# Fitting a helical minibinder to a helix-turn-helix protein

A surface that mixes charges with exposed hydrocarbon asks two things of a binder. Polar groups need partners to replace the water they give up, while nonpolar patches need side chains that fit closely over them. The site on this target, a helix-turn-helix domain-containing protein from Betaproteobacteria, posed both problems: its helices carried acidic and basic residues, next to a strand methionine and a loop rich in leucine and proline.

Target sequence: MARHKRSEHPIGGRFCAVPHKVLDCPAFASLSGAGTRLLLEVMRLYNGNNNGQIHVTLTALKKRGWNSNDTLSRARQELQDRRFIQMTRLPCLPRRGAWYGLTWRPLDYTPEMDLKPVDFVKDSFLLWDEKQND

Starting minibinder, 81 residues long: EEEEISEDDLKDDVKDLQYALRKLLEYAKKMGIEFEEKVEPLVEADIDNMSFEELKKLQREVKEKYKNLAMKLYKEKKKNQ

Predicted structure:
């Protein structure tokens, strides 16, 4: 399967691969529409080498239909509660923003992160239960 | 050297820090570790109508409390090892 369909795939250009373990879990089924949309935006910003260095801010998303800090922050918090993303760097004045990583991709660690690699929990969304705390 | 943060990004930062501190407090409660500093006004503050300077002050205060709690949790974990 080297032709493994990919060389013959009708989808041109870049795309986001989403594992079924993400799509099939209770955490995903519990996402709001805004949370689901935001997860897609985070996956779009992931480039294969920047996991844990992704900005999920209104400035980064304003031209993509995100116009409210309140709406964005709730979606961002939802994704964190469901453990699809994890904050790796705290914001810091005068201008350092928070960083996030997708929990099913390896962490592209840098020393600037406040999070230690051992604390980045792979696939932690699989452990989420509606009746359990994170 | 340092560019001025936009008000939108500052609001994002403040909300991120409020969330982070709230989650750390929840973790501390689960571990039976009391944090004696009063943080509820900081985590629950409605930032929508705050001035840019008020937002910067809140950002620093929430981050300070986060760091203090994180240090306390580290010390308690080490003491219980």
């Amino acid at each position: 399967m080297a032709r493994h369909k990919r060389s013959e795939h009708p989808i041109g250009g870049r795309f986001c691969a989403v594992p079924h373990k993400v799509l099939d879990c209770p955490a995903f089924a519990s996402l709001s529409g805004a949370g689901t949309r935001l997860l897609l935006e985070v996956m779009r910003l992931y480039n294969g080498n920047n996991n844990g260095q992704i900005h999920v801010t209104l400035t980064a998303l304003k031209k993509r239909g995100w116009n409210s800090n309140d709406t964005l922050s709730r979606a961002r918090q939802e994704l964190q509660d469901r453990r699809f993303i994890q904050m790796t760097r705290l914001p810091c004045l005068p201008r350092r923003g928070a960083w996030y990583g997708l929990t099913w991709r390896p962490l592209d660690y840098t020393p600037e992160m406040d999070l230690k690699p051992v604390d980045f929990v792979k696939d932690s969304f699989l452990l989420w239960d509606e009746k359990q705390n994170d | 050297e340092e560019e001025e943060i936009s008000e939108d990004d500052l609001k994002d930062d403040v909300k991120d820090l409020q969330y982070a501190l709230r989650k750390l407090l929840e973790y501390a409660k689960k571990m039976g570790i009391e944090f004696e500093e009063k943080v509820e006004p900081l985590v629950e503050a409605d930032i929508d109508n705050m001035s840019f300077e008020e937002l910067k002050k809140l950002q620093r205060e929430v981050k300070e409390k986060y760091k203090n709690l994180a240090m306390k949790l580290y010390k308690e974990k080490k003491k219980n090892q």

All structures and effects on binding described here were computed, not measured.

In the starting model, the binder's first helix made most of the contacts. Its D8 formed a salt bridge with target K62, and its D12 and D16 both paired with target R76. The binder's third helix lay against the target loop containing L90, P91 and L93. Each step edited the running best, initially this starting design.

## Step 1: K11R and D13E

The binder carrying K11R and D13E was predicted to bind far worse than the running best. In the first helix, K11 had grazed target N69, and D13 had rested against target P91. Both edits kept the charge but lengthened the side chain, which may have crowded the interface. The variant could not be placed reliably on the target, so the cause remained uncertain.

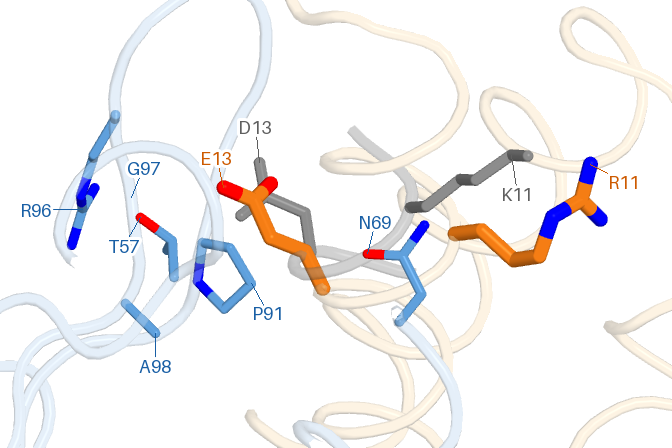
D13E and K11R near target N69, P91 and R96, with old side chains in gray, new ones in orange and target residues in blue. These views use one predicted model apiece and draw its polar contacts as dashes; only those that persist from model to model count as bonds in the text.

## Step 2: D8A and R22Y

Against the target, the variant with D8A and R22Y performed far worse in the predictions. Binder D8 had contacted target L58, paired with K62 and made a backbone hydrogen bond to N69, whereas binder R22 only skimmed target Q77. Alanine cannot form that salt bridge, a plausible cost, but the edits were not separated and no dependable binding geometry emerged.

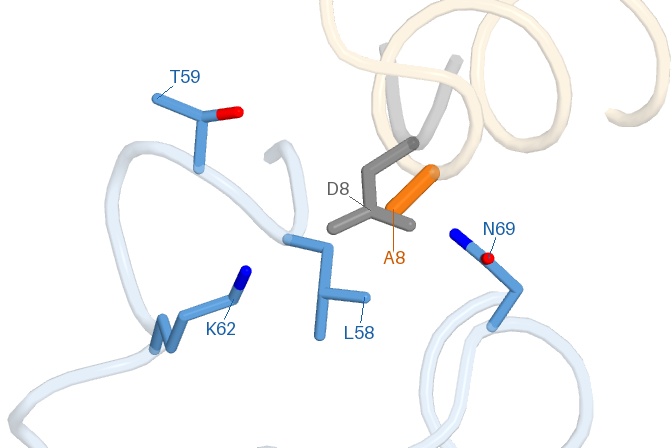
D8A, with the variant laid onto the earlier design's pose, beside target L58, T59, K62 and N69.

## Step 3: D13F and K15F

Our model estimated that D13F and K15F together sharply diminished binding. Binder D13 had touched target P91, while binder K15 had lain along target N69 and S73 and paired with D70. Two charged side chains on the first helix became bulky aromatic rings. With no trustworthy placement for the variant, this step could not show what either ring did.

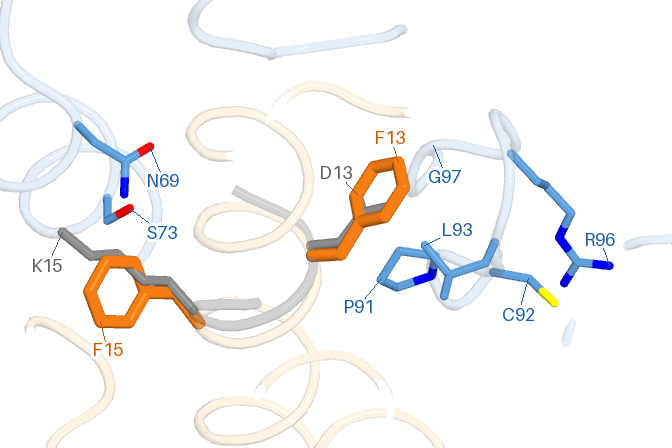
D13F and K15F with target residues including N69, S73 and P91.

## Step 4: K30E

With K30E in the binder, predicted binding stayed put. Neither lysine nor glutamate made a lasting target contact from this position late in the first helix, which probably explains why reversing the charge mattered so little. The edit was not kept.

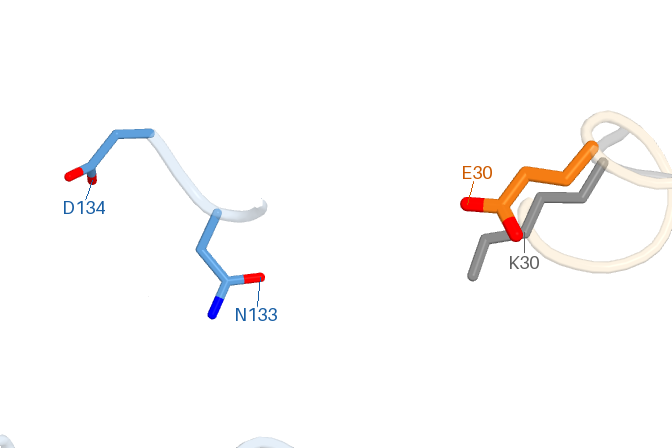
K30E with target N133 and D134.

## Step 5: I5Y and R60V

The binder carrying I5Y and R60V fell far short of the running best in predicted binding. In the binder's opening loop, Y5 settled against target L93, which isoleucine had only brushed. In the third helix, however, V60 lost arginine's contact with L93, perhaps for lack of reach. Binder D12 also lost its hydrogen bond to target N69, and binder K15 its salt bridge to target D70. A new bridge from binder K77 to target D119 evidently did not compensate.

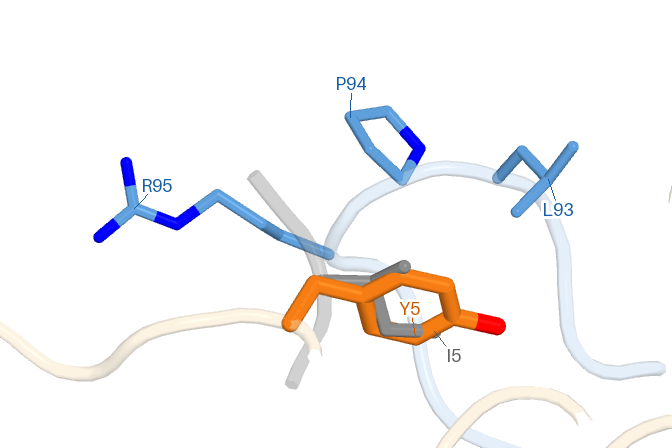
I5Y beside target L93, P94 and R95.

## Step 6: D12Q

The D12Q variant performed on par with the running best in the model. Glutamine preserved this first-helix position's hydrogen bond to the backbone of target L58 and still touched N69, but gave up the hydrogen bond to N69 and the salt bridge to R76. Binder Y19 gained a hydrogen bond to the backbone of target Q77. The charge thus appeared dispensable, though the running best retained D12.

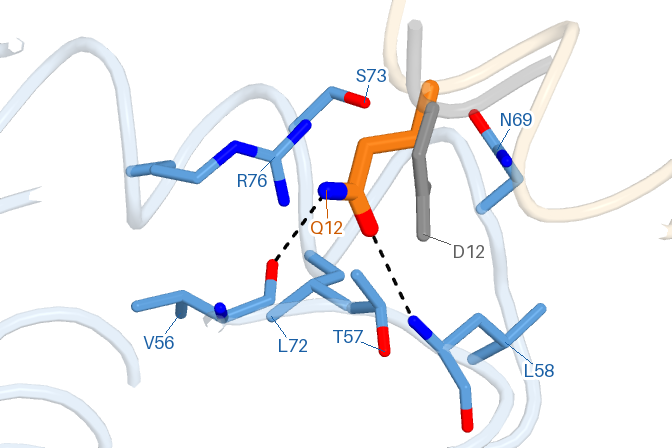
D12Q among target residues including L58, N69 and R76.

## Step 7: L17H and A20G

Our model estimated that L17H with A20G greatly weakened binding. Binder L17 had leaned on target P91, and binder A20 had just reached target L90. Histidine is more polar than leucine, and glycine tends to destabilize helices, so either could have hurt. The variant's position on the target was too uncertain to tell.

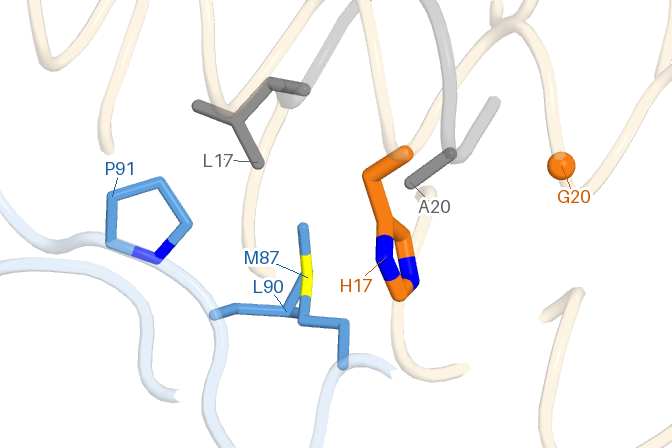
L17H and A20G near target M87, L90 and P91.

## Step 8: I5L and K30Y

When I5L and K30Y were made, predicted binding went down. Binder L5 kept glancing contacts with target L93 and P94 but not R95, and binder Y30, like the lysine before it, found no stable partner. Binder K63 gained contact with target C92. These small changes did not explain the decline.

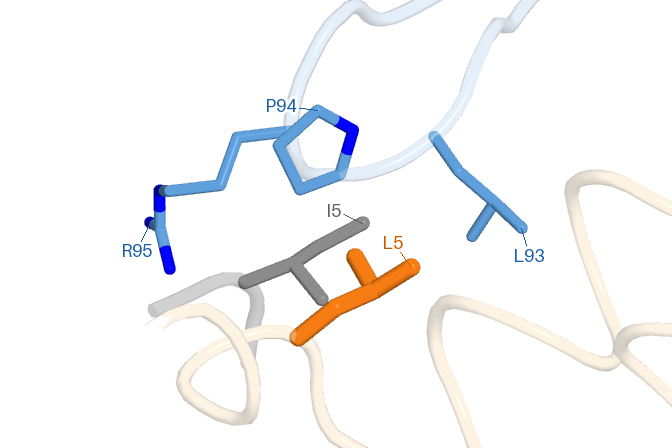
I5L beside target L93, P94 and R95.

## Step 9: F35Y

The binder carrying F35Y matched the running best in predicted binding. The edit added a hydroxyl to a ring in a binder loop, where neither version engaged the target, so there was apparently little to gain or lose.

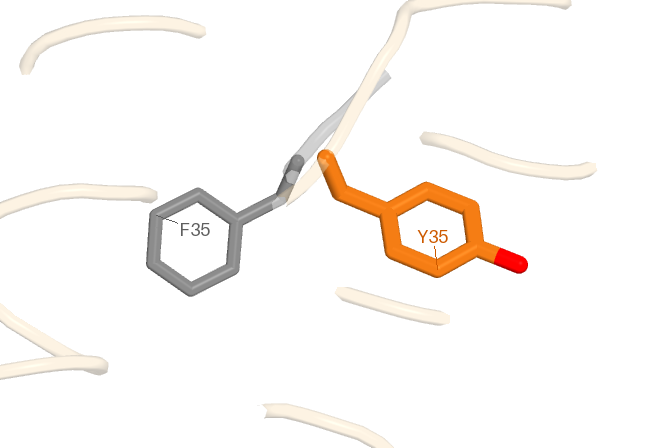
F35Y, with no target residue close enough to be drawn.

## Step 10: I5E

Against the target, the I5E variant was computed to perform about as well as the running best. Glutamate lost the light contacts that isoleucine had made with target L93, P94 and R95, and formed no steady salt bridge with that arginine. Those peripheral contacts therefore seemed to contribute little.

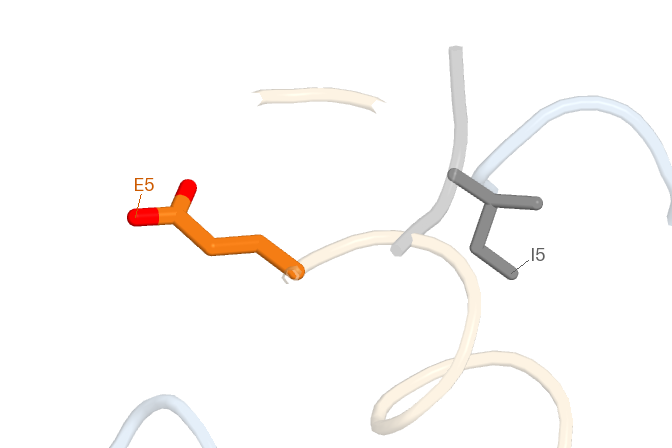
I5E, with the old binder laid onto the new pose and no target residue near enough to be drawn.

## Step 11: L10Y and Y19K

Our model estimated that L10Y and Y19K left binding essentially unchanged. Binder L10 had only grazed target L93, but Y10 nestled against P91, C92, R95 and R96 and hydrogen-bonded to the C92 backbone. Farther along the first helix, K19 exchanged tyrosine's contacts with target Q77, Q80 and D81 for a hydrogen bond to S73.

The binder also shifted, its E2 engaging target H55 and R89 while its D8 and D12 let go of target L58. Gains and losses may have cancelled. The starting design remained the running best.

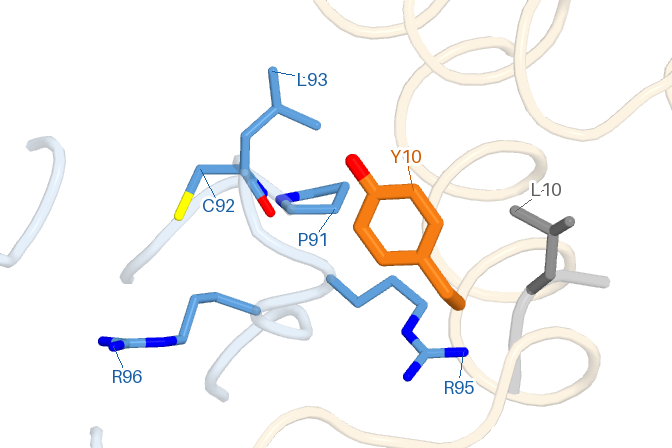
L10Y with target P91, C92, L93, R95 and R96.

## Step 12: A20L and K63R

With A20L and K63R in place, predicted binding went up. Where binder A20 had scarcely reached target L90, the larger leucine rested against target M87, a good nonpolar match. In the third helix, R63 kept lysine's hydrogen bond to the backbone of target P91 and added contact with C92, despite approaching the positively charged R96. Closer packing at either position could explain the gain. Both edits were carried forward.

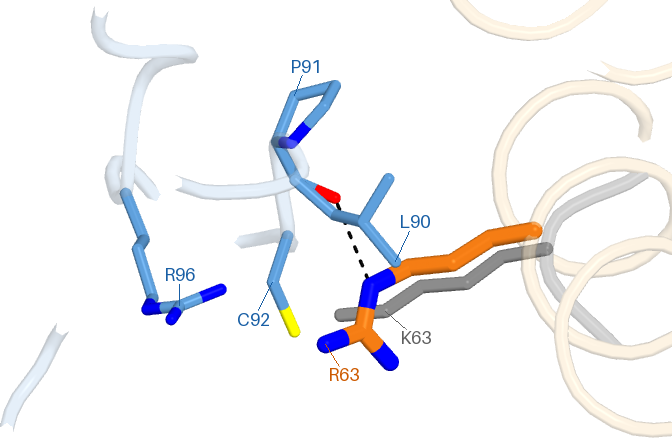
K63R beside target L90, P91, C92 and R96.

## Step 13: K67S

The binder carrying K67S was predicted to underperform the new running best. K67, on the third helix, had lain against target L90, and serine made no lasting contact. Lysine has a long hydrocarbon stem beneath its charge, and shortening it probably left that leucine less covered.

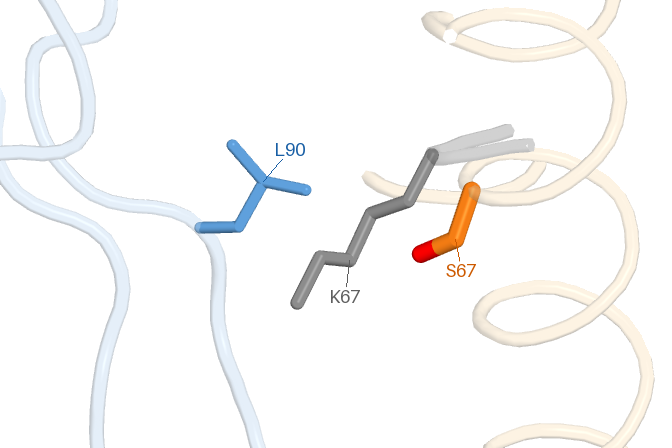
K67S with target L90.

## Step 14: K23Y and R60Y

The variant with K23Y and R60Y performed far worse than the running best in the model. Binder K23 had formed a salt bridge with target D81, whereas Y23 merely brushed D81 and R83. Binder Y60 lost arginine's contact with target L93. Either loss may have outweighed a new contact between binder L17 and target L90.

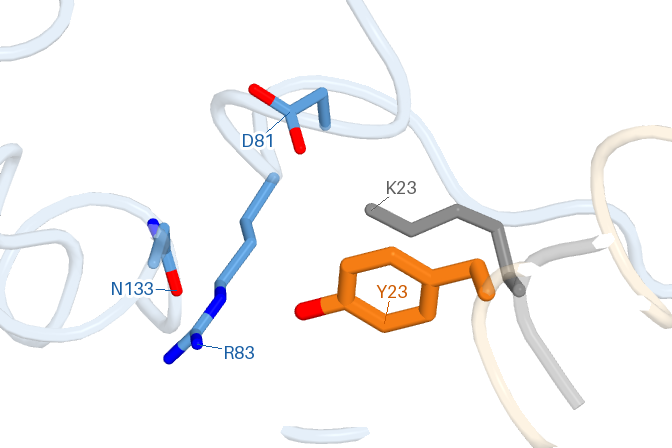
K23Y near target D81, R83 and N133.

## Step 15: L20I

Our model estimated that L20I did not appreciably change binding. Isoleucine maintained contact with target M87 and also reached L90, while binder Y19 gained a hydrogen bond to the backbone of target Q77. This nonpolar patch seemed to accept either branched shape. Leucine stayed in the running best.

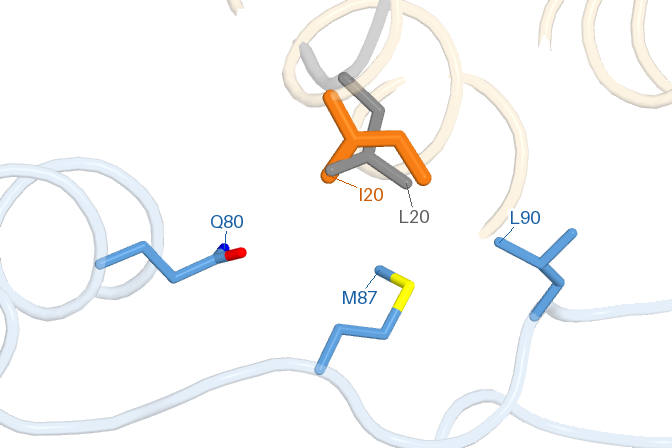
L20I with target Q80, M87 and L90.

## Step 16: L17N

Making L17N sent predicted binding steeply down. Asparagine still touched target P91, as leucine had, but binder K67 lost contact with target L90. A proline ring offers an amide no hydrogen bonds in return for displaced water, so the position probably needed nonpolar character as well as contact. That reading also fitted the earlier pair containing L17H.

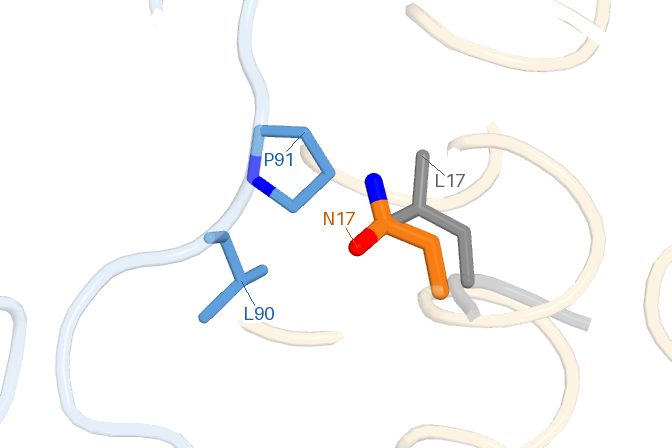
L17N beside target L90 and P91.

## Step 17: R63M

The binder carrying R63M was predicted to match the running best. Methionine gave up the hydrogen bond to the backbone of target P91 and the contact with C92, but removed a positive charge near R96 and lay against L90. Binder K67 lost its own contact with that leucine, and binder D12 gained one with target T57. The exchanges apparently balanced, and R63 was retained.

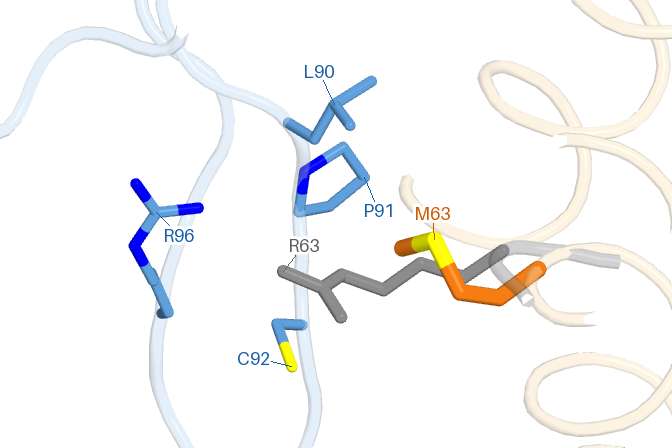
R63M with target L90, P91, C92 and R96.

## Step 18: K15F

Against the target, the K15F variant performed better than the running best in the predictions. Binder K15 had paired with target D70 and touched S73, while phenylalanine spread across N69, D70 and S73. Binder D12 gained contact with target T57, and binder Q59 lost a hydrogen bond to the backbone of target P91.

Exposed salt bridges often contribute little, so a broad ring may have been worth more even on this polar surface. K15F was carried forward. The result cast suspicion on D13F in step 3, although that variant also lacked A20L and K63R.

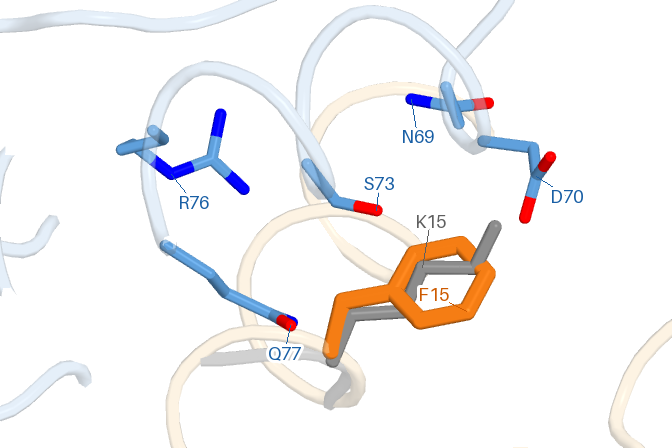
K15F with target N69, D70, S73, R76 and Q77.

## Step 19: E64S

Our model estimated that E64S left binding about the same. Neither glutamate nor serine held a target contact from this third-helix position, consistent with its charge and length mattering little. The edit was not kept.

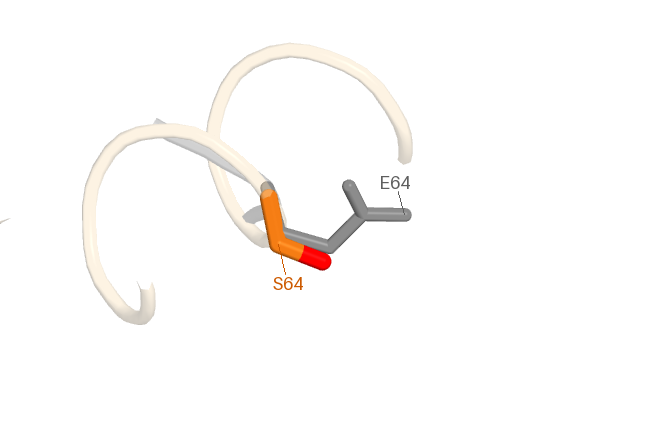
E64S, with no target residue close enough to be drawn.

## The design with K15F, A20L and K63R

The overall best design came from step 18 and carried K15F, A20L and K63R. It was predicted to bind far better than the start, with a confidently modelled interface.

Final sequence: EEEEISEDDLKDDVFDLQYLLRKLLEYAKKMGIEFEEKVEPLVEADIDNMSFEELKKLQREVREKYKNLAMKLYKEKKKNQ

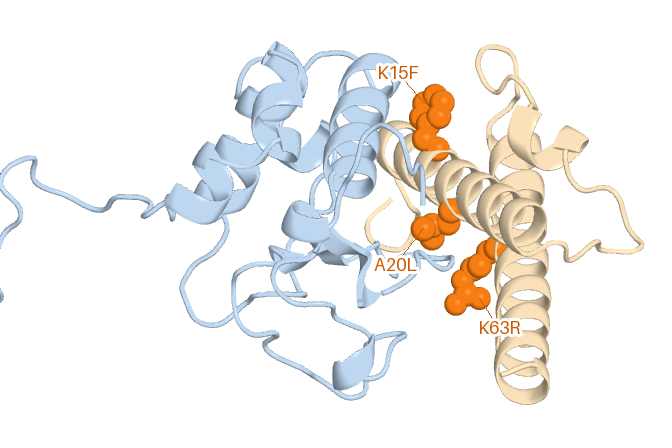
The whole final complex, with the target in pale blue, the binder in pale orange and the side chains changed by K15F, A20L and K63R as orange spheres.

## What this target wants from a binder

The predictions favored a first helix that combined polar contacts with close packing. Binder D8 and D16 supplied acids for target K62 and R76, although neither was edited alone. Position 12 hydrogen-bonded to the backbone of target L58 as either aspartate or glutamine, and binder Y19 and K23 engaged target D81. Between these polar anchors, the preferred binder residues were phenylalanine at 15 across the target helix, leucine at 17 against target P91, and leucine or isoleucine at 20 against target M87. The benefit of A20L was never separated from that of K63R.

On the third helix, the predictions favored long, flexible side chains along the target loop: R60 against target L93, K67 against target L90, and either arginine or methionine at 63.

The clearest things to avoid were a polar residue at binder position 17 and a short one at 67. Replacing binder D8, D13, K23 or R60, or putting glycine at 20, also accompanied large predicted losses, but always alongside another edit. Single edits at the binder's peripheral positions 5, 30, 35 and 64 offered no predicted gain.